Side-chain substitutions in a minibinder against a peroxiredoxin

A glutamate projects from a helix of our target, a peroxiredoxin from unclassified Halobacteriales, at a site where several acidic side chains lie beside an alanine and a leucine. Facing it is a helical minibinder of 74 residues. All the structures and binding outcomes that follow come from computation, and none has been measured.

Target sequence: MISEGDTIPSVTQPLVGEEIAPVSVRSLSDGPLVLAFFPGAFTSVCTHEMASLDERHDELIPAGGRLVGVSVDAPFALRAFRDELELSFALLSDSTRELVRACELTTDHEAVGVDEIAQRAVVVADSTGTVSYVDVVAPSTEPDYDALLAAVAATN

Starting binder: SEKEEFKKKFLKDLEEVKEEFTEEEYNKTLKYLDEYLEKAPGGYTTSNFKLYLFEKDRELYKRVKRIFRKNGFN

The predicted pose of the binder on its target:
Amino acid sequence: MISEGDTIPSVTQPLVGEEIAPVSVRSLSDGPLVLAFFPGAFTSVCTHEMASLDERHDELIPAGGRLVGVSVDAPFALRAFRDELELSFALLSDSTRELVRACELTTDHEAVGVDEIAQRAVVVADSTGTVSYVDVVAPSTEPDYDALLAAVAATN
Amino acid sequence: SEKEEFKKKFLKDLEEVKEEFTEEEYNKTLKYLDEYLEKAPGGYTTSNFKLYLFEKDRELYKRVKRIFRKNGFN
Repeated sequence: MISEGDTIPSVTQPLVGEEIAPVSVRSLSDGPLVLAFFPGAFTSVCTHEMASLDERHDELIPAGGRLVGVSVDAPFALRAFRDELELSFALLSDSTRELVRACELTTDHEAVGVDEIAQRAVVVADSTGTVSYVDVVAPSTEPDYDALLAAVAATN
Repeated sequence: SEKEEFKKKFLKDLEEVKEEFTEEEYNKTLKYLDEYLEKAPGGYTTSNFKLYLFEKDRELYKRVKRIFRKNGFN
């Protein structure tokens, strides 16, 4: 499992912002990078989590930093999700599972028959791509947003 | 109090953009504000109230979020 002191993997995936285009995860930010992993778009807890992050977006992210949500949904589904919630931050489509596997942040949803979806987690990395904070929570539990704010404030 | 200060600030901001809402939207926002102030355990902020709307009325949440953001309110 990804931990403090690890390096964010060098993975290229579709970034869903105003446009959809492939980006390297390592190039997402010139400052702190917050990766908010979530199991799936349009589900109740994920939807509330993304809205909660958006309400805190300006407070969470210092100048030069970036917040990106991550799931294994296809980029077109994430575009619909981002538009529905009117999110001010981009979403990364890890539909190939490459990023979630490299971070060891996978889980299976056996009831619906979907393997290797993202665990609910928040990973903060500094401007060099070194992980400074990790919060992995149960699927039904939202991250600790106050702890996240403090962790980002402490990250270069 | 924190509750009273929040209510005063929110109502001032809402009044400034009243014409951008339909009468129904405006009245529902006031109704949900009263419910929020009675039920919420603390942390009275515009962001937390908007998250209360998110759970209660997704379409109103989107309207309030859009209108407040456009006018520089949180």

The binder meets the target with its third and fourth helices. Its Ser47, Lys50, Leu51 and Tyr61 gather around that glutamate, target Glu55, while its Lys62, Lys65, Arg66 and Arg69 form salt bridges among the target's Asp54, Glu84 and Glu86. Each mutant is made from the best design so far and compared with it.

1. Is there any binding penalty from R58M? None is predicted, and no bonus either. Binder Arg58, on helix 4, only grazes the target's Thr47, Glu84 and Leu85, and methionine likewise just brushes Glu84 and Leu85. Neither side chain seems engaged enough here for the exchange to matter, and we keep the starting design.

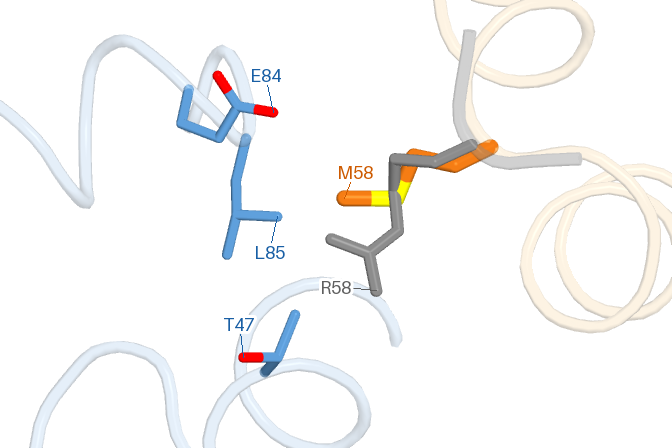
R58M beside target Thr47, Glu84 and Leu85, with the old side chain in gray, the new one in orange and the target's residues in blue. In every panel, a dashed line is a polar contact in that particular model; the discussion ignores those that don't recur across predictions.

2. How would you sum up the consequence of K50E with L51A? Predicted binding is reduced. On binder helix 3, Lys50 makes a salt bridge with target Glu55, and Leu51 rests against target Ala51, Ser52 and Glu55. The mutant cannot be placed reliably, so its contacts are unknown. Setting acid against acid and shrinking a packed side chain could each do harm, but we cannot separate them.

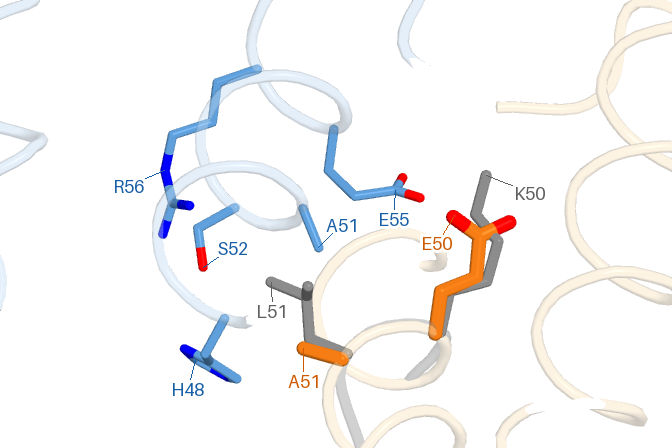
K50E and L51A, with the mutant laid onto the earlier design's pose, beside target His48, Ala51, Ser52, Glu55 and Arg56.

3. Does K50R make this a weaker binder? No, a stronger one by prediction, and we carry it forward. Like the lysine, binder Arg50 lies against target Glu55 and forms a salt bridge with it. Its flat guanidinium group offers more hydrogen-bond donors, which may suit the carboxylate better. Elsewhere, binder Arg69 gains a hydrogen bond to the backbone of target Asp54, while binder Phe54 loses touch with target Leu85.

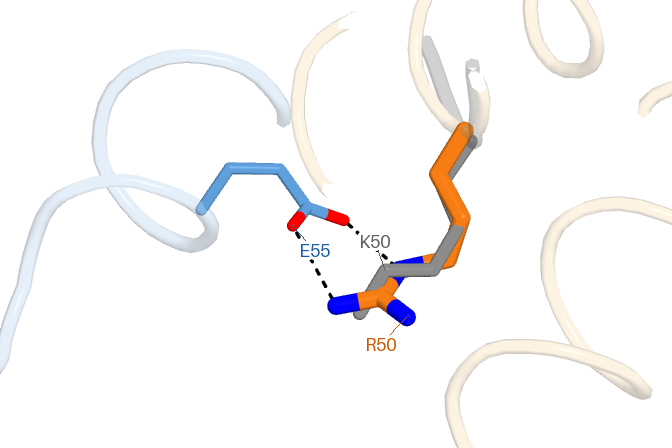
K50R beside target Glu55.

4. How do F54L and R58M together alter recognition of the target? Modelled recognition improves, and both substitutions stay. Binder Phe54, on helix 3, lies across target Thr47, His48 and Ala51, whereas the smaller leucine keeps only His48. Binder Met58 now settles against target Leu85, which the arginine hardly reaches. The gain comes despite lost hydrogen bonds from binder Glu55 to target His48 and from binder Tyr61 to target Glu55. Since R58M alone is neutral in the starting design, the leucine may help directly or may let the methionine fit.

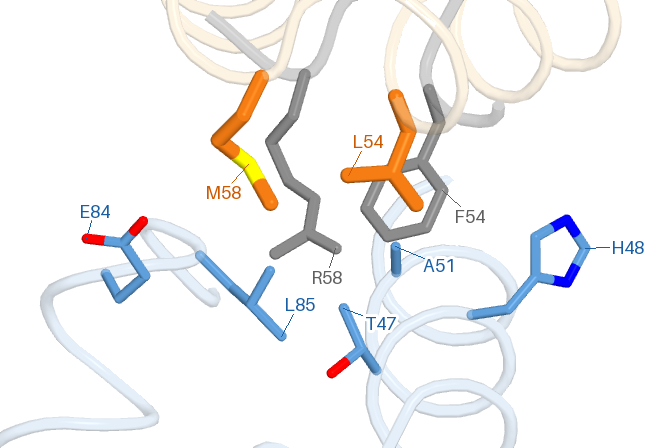
F54L and R58M among target Thr47, His48, Ala51, Glu84 and Leu85.

5. What verdict would you give R66E? Unfavourable, as computed binding goes down. Binder Arg66, on helix 4, pairs with Glu86 in a target loop. Glutamate replaces that salt bridge with neighbouring negative charges, and turning attraction into repulsion is the likely cost. Arg66 stays.

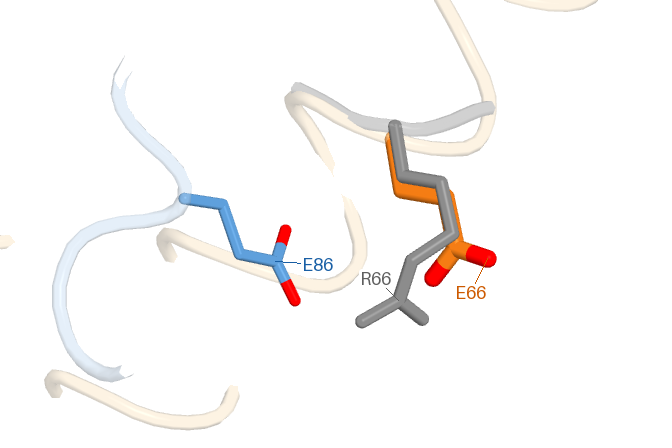
R66E beside target Glu86.

6. Would swapping the best design so far for the mutant with M58R and K70Q improve our hit? No, it is a predicted setback. Binder position 58 trades packing against target Leu85 for a salt bridge with target Glu84, and binder Lys62 loses its hydrogen bond to the Glu84 backbone. Position 70, further along helix 4, has no lasting target contact as either residue. Suspicion therefore falls on M58R, although it is not isolated, and we see that a new salt bridge need not bring a net gain.

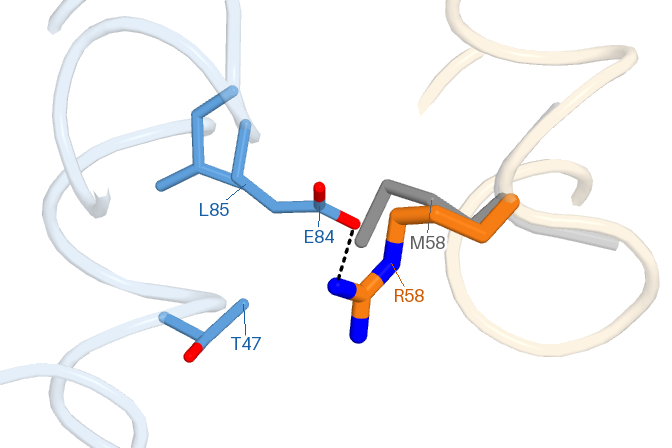
M58R beside target Thr47, Glu84 and Leu85.

7. Does K62V carry any binding penalty? None; the prediction is a bonus, and valine joins the best design so far. Binder Lys62, on helix 4, bonds to both the side chain and the backbone of target Glu84 and leans on Glu86. Valine gives up those bonds and nestles against target Leu85 and Glu86. Around it, binder Met58 meets target Glu84, binder Tyr61 touches target Ala51 and regains its hydrogen bond to target Glu55, and binder Glu59 no longer sits near the like charge of Glu84. A compact nonpolar side chain apparently lets this whole stretch seat better.

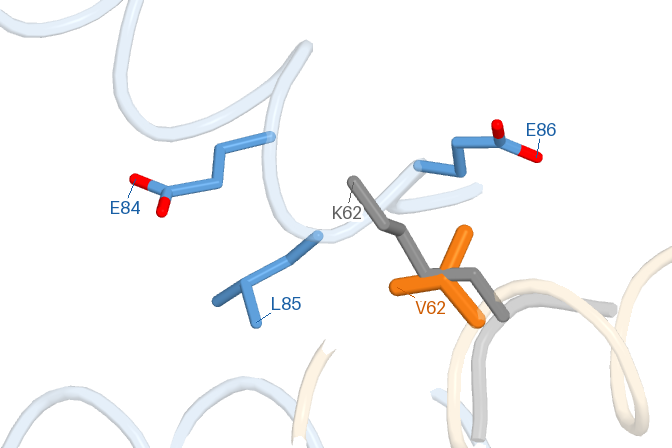
K62V beside target Glu84, Leu85 and Glu86.

8. What, in brief, does R69Q do to binding? It greatly reduces it in the model. Binder Arg69, on helix 4, holds target Asp54 through a salt bridge and a hydrogen bond to its backbone. Glutamine, shorter and uncharged, keeps no stable contact with the target. Being polar is evidently not enough, and the position seems to need arginine's reach, its charge or both.

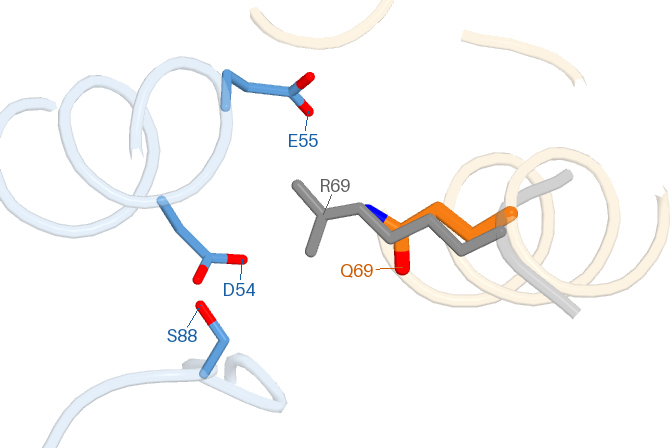
R69Q beside target Asp54, Glu55 and Ser88.

9. Do E5K and E15K weaken the binder's hold on the target? No, predicted binding is essentially unchanged, and neither is kept. Both positions lie on binder helix 1 and make no persistent target contact before or after. Positive charge added away from the interface seems to buy nothing, even against an acidic site.

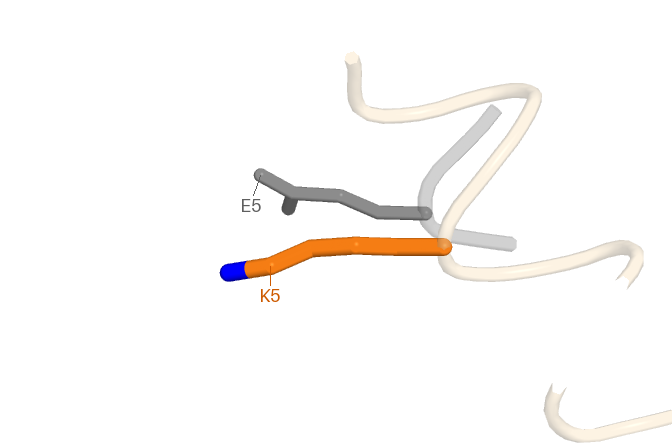
E5K, with no target residue close enough to be drawn.

10. How does recognition change with R50L and E55K? It is predicted to worsen sharply. Binder Leu50 still touches target Glu55 but cannot make arginine's salt bridge. On the same helix, binder Lys55 presses against target His48, which the original glutamate only skims. Binder Val62 also leaves target Leu85, and binder Arg69 moves its backbone hydrogen bond from target Asp54 to Glu86. The missing salt bridge is a plausible cause, though either substitution could contribute.

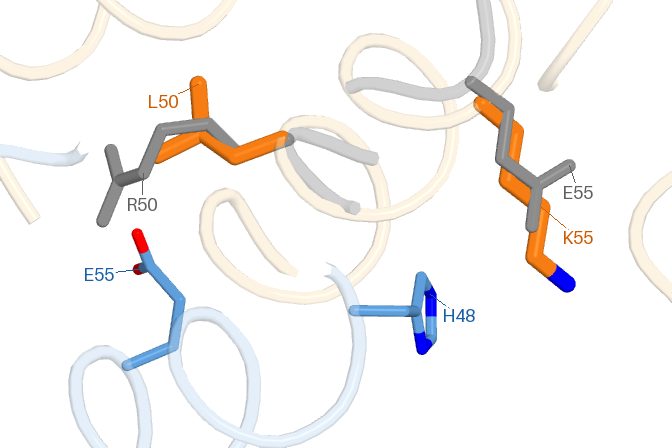
R50L and E55K beside target His48 and Glu55.

11. What is your verdict on V62W? Strongly unfavourable, with a large fall in computed binding. Binder Val62 fits against target Leu85 and Glu86, while tryptophan stretches across Thr47, Ala51 and Leu85. Some contacts appear elsewhere, including binder Leu51 with target Arg56, but the binder's Ser47, Leu51 and Met58 lose their packing against target Glu55, Ala51 and Glu84, respectively. The bulky ring probably pushes the helices into a poorer fit.

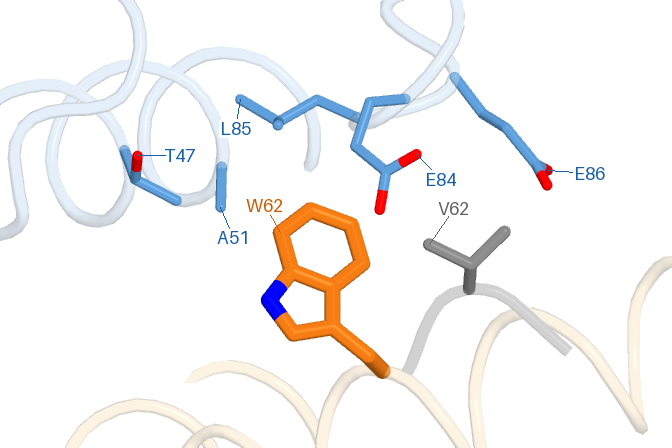
V62W among target Thr47, Ala51, Glu84, Leu85 and Glu86.

12. Would we improve our hit by adopting R50F? No, we would expect a major setback. Phenylalanine lies against target Glu55 as binder Arg50 does, but offers its charge no partner. Nearby packing shifts too, with binder Leu51 moving from target Ala51 to Arg56 and binder Met58 from target Glu84 to Thr47. This substitution stands alone, so it is better evidence that position 50 needs a positive charge and that bulk cannot replace it.

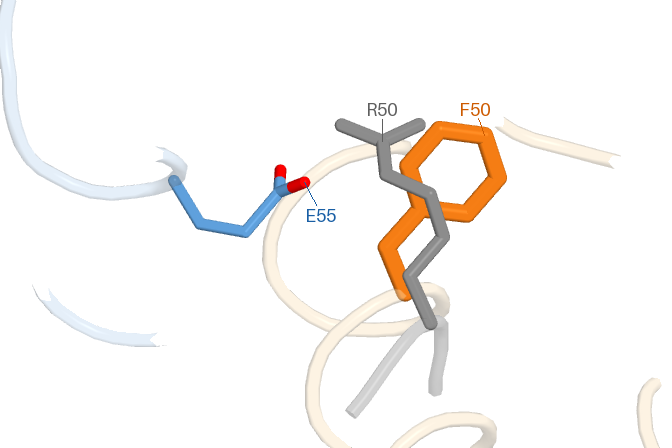
R50F beside target Glu55.

13. Do we pay any binding penalty for Y61L? Yes, a heavy predicted penalty. Binder Tyr61, on helix 4, rests on target Ala51 and hydrogen-bonds to target Glu55. Leucine has neither the ring nor the hydroxyl, which may explain the loss, but no trustworthy bound arrangement emerges for the mutant, so we cannot inspect its contacts.

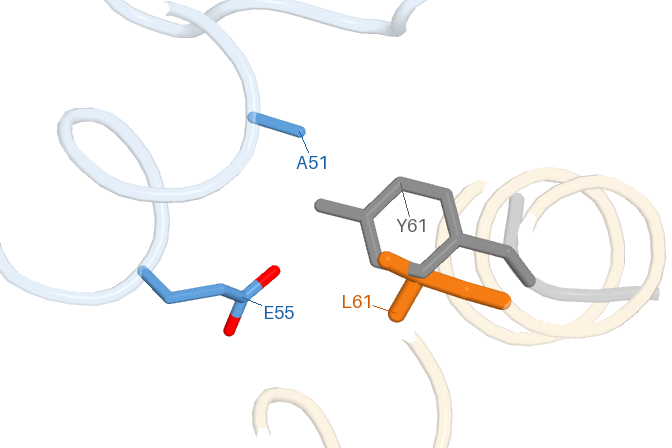
Y61L beside target Ala51 and Glu55.

14. How would you summarise E55D with K65V? Modelled binding is much reduced. Binder Lys65, on helix 4, forms a salt bridge with target Asp54 and hydrogen-bonds to the backbone of target Leu85 and Glu86, whereas valine scarcely reaches the latter pair. Binder Asp55 gains a hydrogen bond to target His48, which glutamate only brushes, while binder Met58 and Val62 slip off target Glu84 and Glu86, respectively. Losing lysine's long, charged side chain probably dominates, although the pairing prevents a firm assignment.

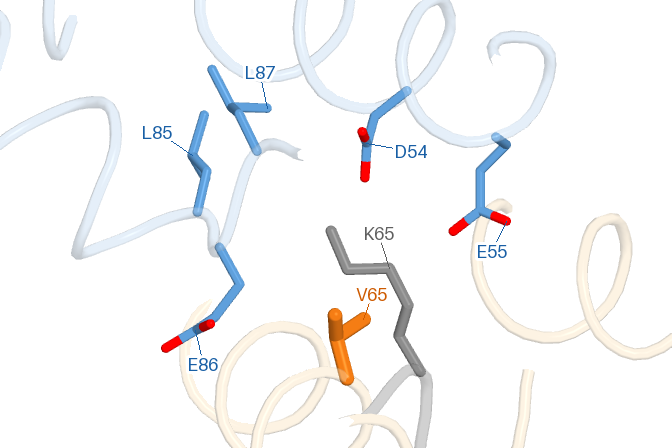
K65V among target Asp54, Glu55, Leu85, Glu86 and Leu87.

15. Is the binder weaker with Y61W? Yes, far weaker by prediction. Tryptophan keeps tyrosine's contact with target Ala51 and its hydrogen bond to target Glu55, and also reaches target Leu85. Binder Arg69 gains a salt bridge with target Glu55, while binder Val62 loses Leu85. These contacts do not explain so large a drop, though the broader ring may fit less comfortably.

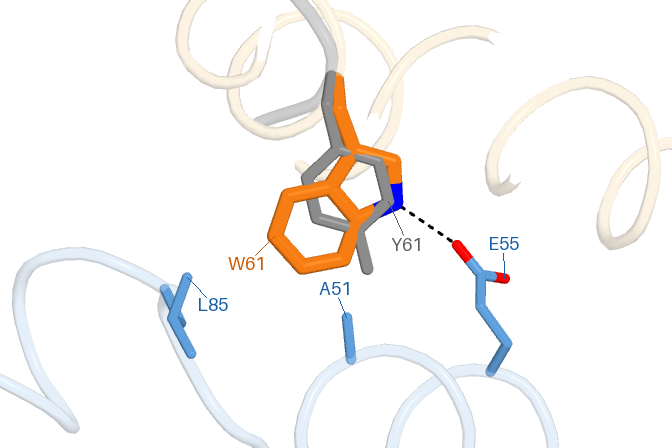
Y61W beside target Ala51, Glu55 and Leu85.

16. What do L54F and M58K do to recognition of the target? Computed recognition becomes much worse. Binder Phe54 adds target Ala51 to leucine's contacts with Thr47 and His48, and binder Lys58 makes a salt bridge with target Glu84 where methionine simply packs. Binder Tyr61 and Arg66 gain some packing, but binder Val62 again loses target Leu85. The contacts alone hardly account for the loss, and neither substitution is isolated, but the result agrees with the earlier preference for leucine and methionine together.

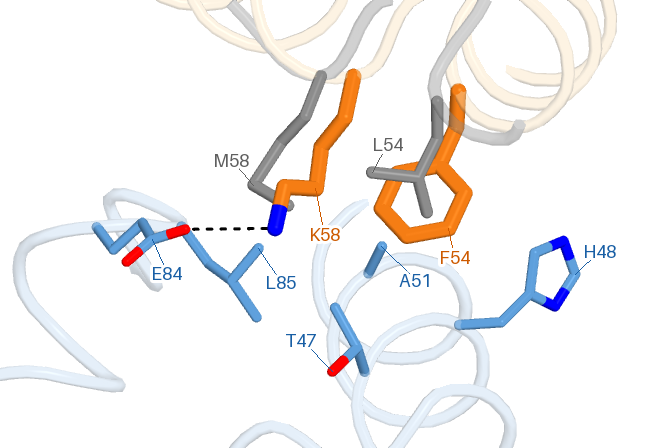
L54F and M58K among target Thr47, His48, Ala51, Glu84 and Leu85.

The best design overall is mutant 7, which carries K50R, F54L, R58M and K62V. It is predicted to bind far better than the starting design, and its interface is modelled with confidence.

Final binder: SEKEEFKKKFLKDLEEVKEEFTEEEYNKTLKYLDEYLEKAPGGYTTSNFRLYLLEKDMELYVRVKRIFRKNGFN

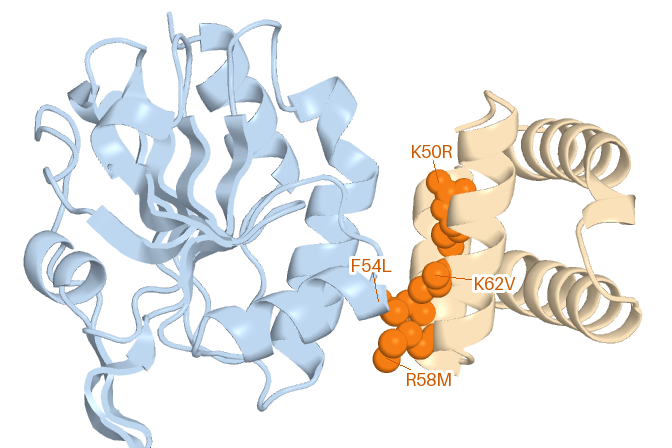
The final complex, with the target in pale blue, the binder in pale orange and the side chains that differ from the start as orange spheres.

So what does this target want from a binder? The predictions favour long, positive side chains placed against particular acids: binder Arg50 at target Glu55, binder Lys65 and Arg69 at target Asp54, and binder Arg66 at target Glu86. Lys65 and Arg69 also hydrogen-bond to the target's backbone. The binder's Ser47, Leu51 and Tyr61 complete the setting around target Glu55, with tyrosine strongly preferred to leucine or tryptophan.

Among these polar contacts, the predictions favour nonpolar side chains of modest size: binder Leu54 against target Thr47 and His48, together with binder Met58 against target Glu84, and binder Val62 against target Leu85 and Glu86. They argue against removing the positive charge at binder position 50 or 69, and probably 65, against an acid at 66, and against tryptophan at 61 or 62. Nor do they reward pairing every acid, since the designs with a salt bridge to target Glu84 fare worse than the one that simply packs against it.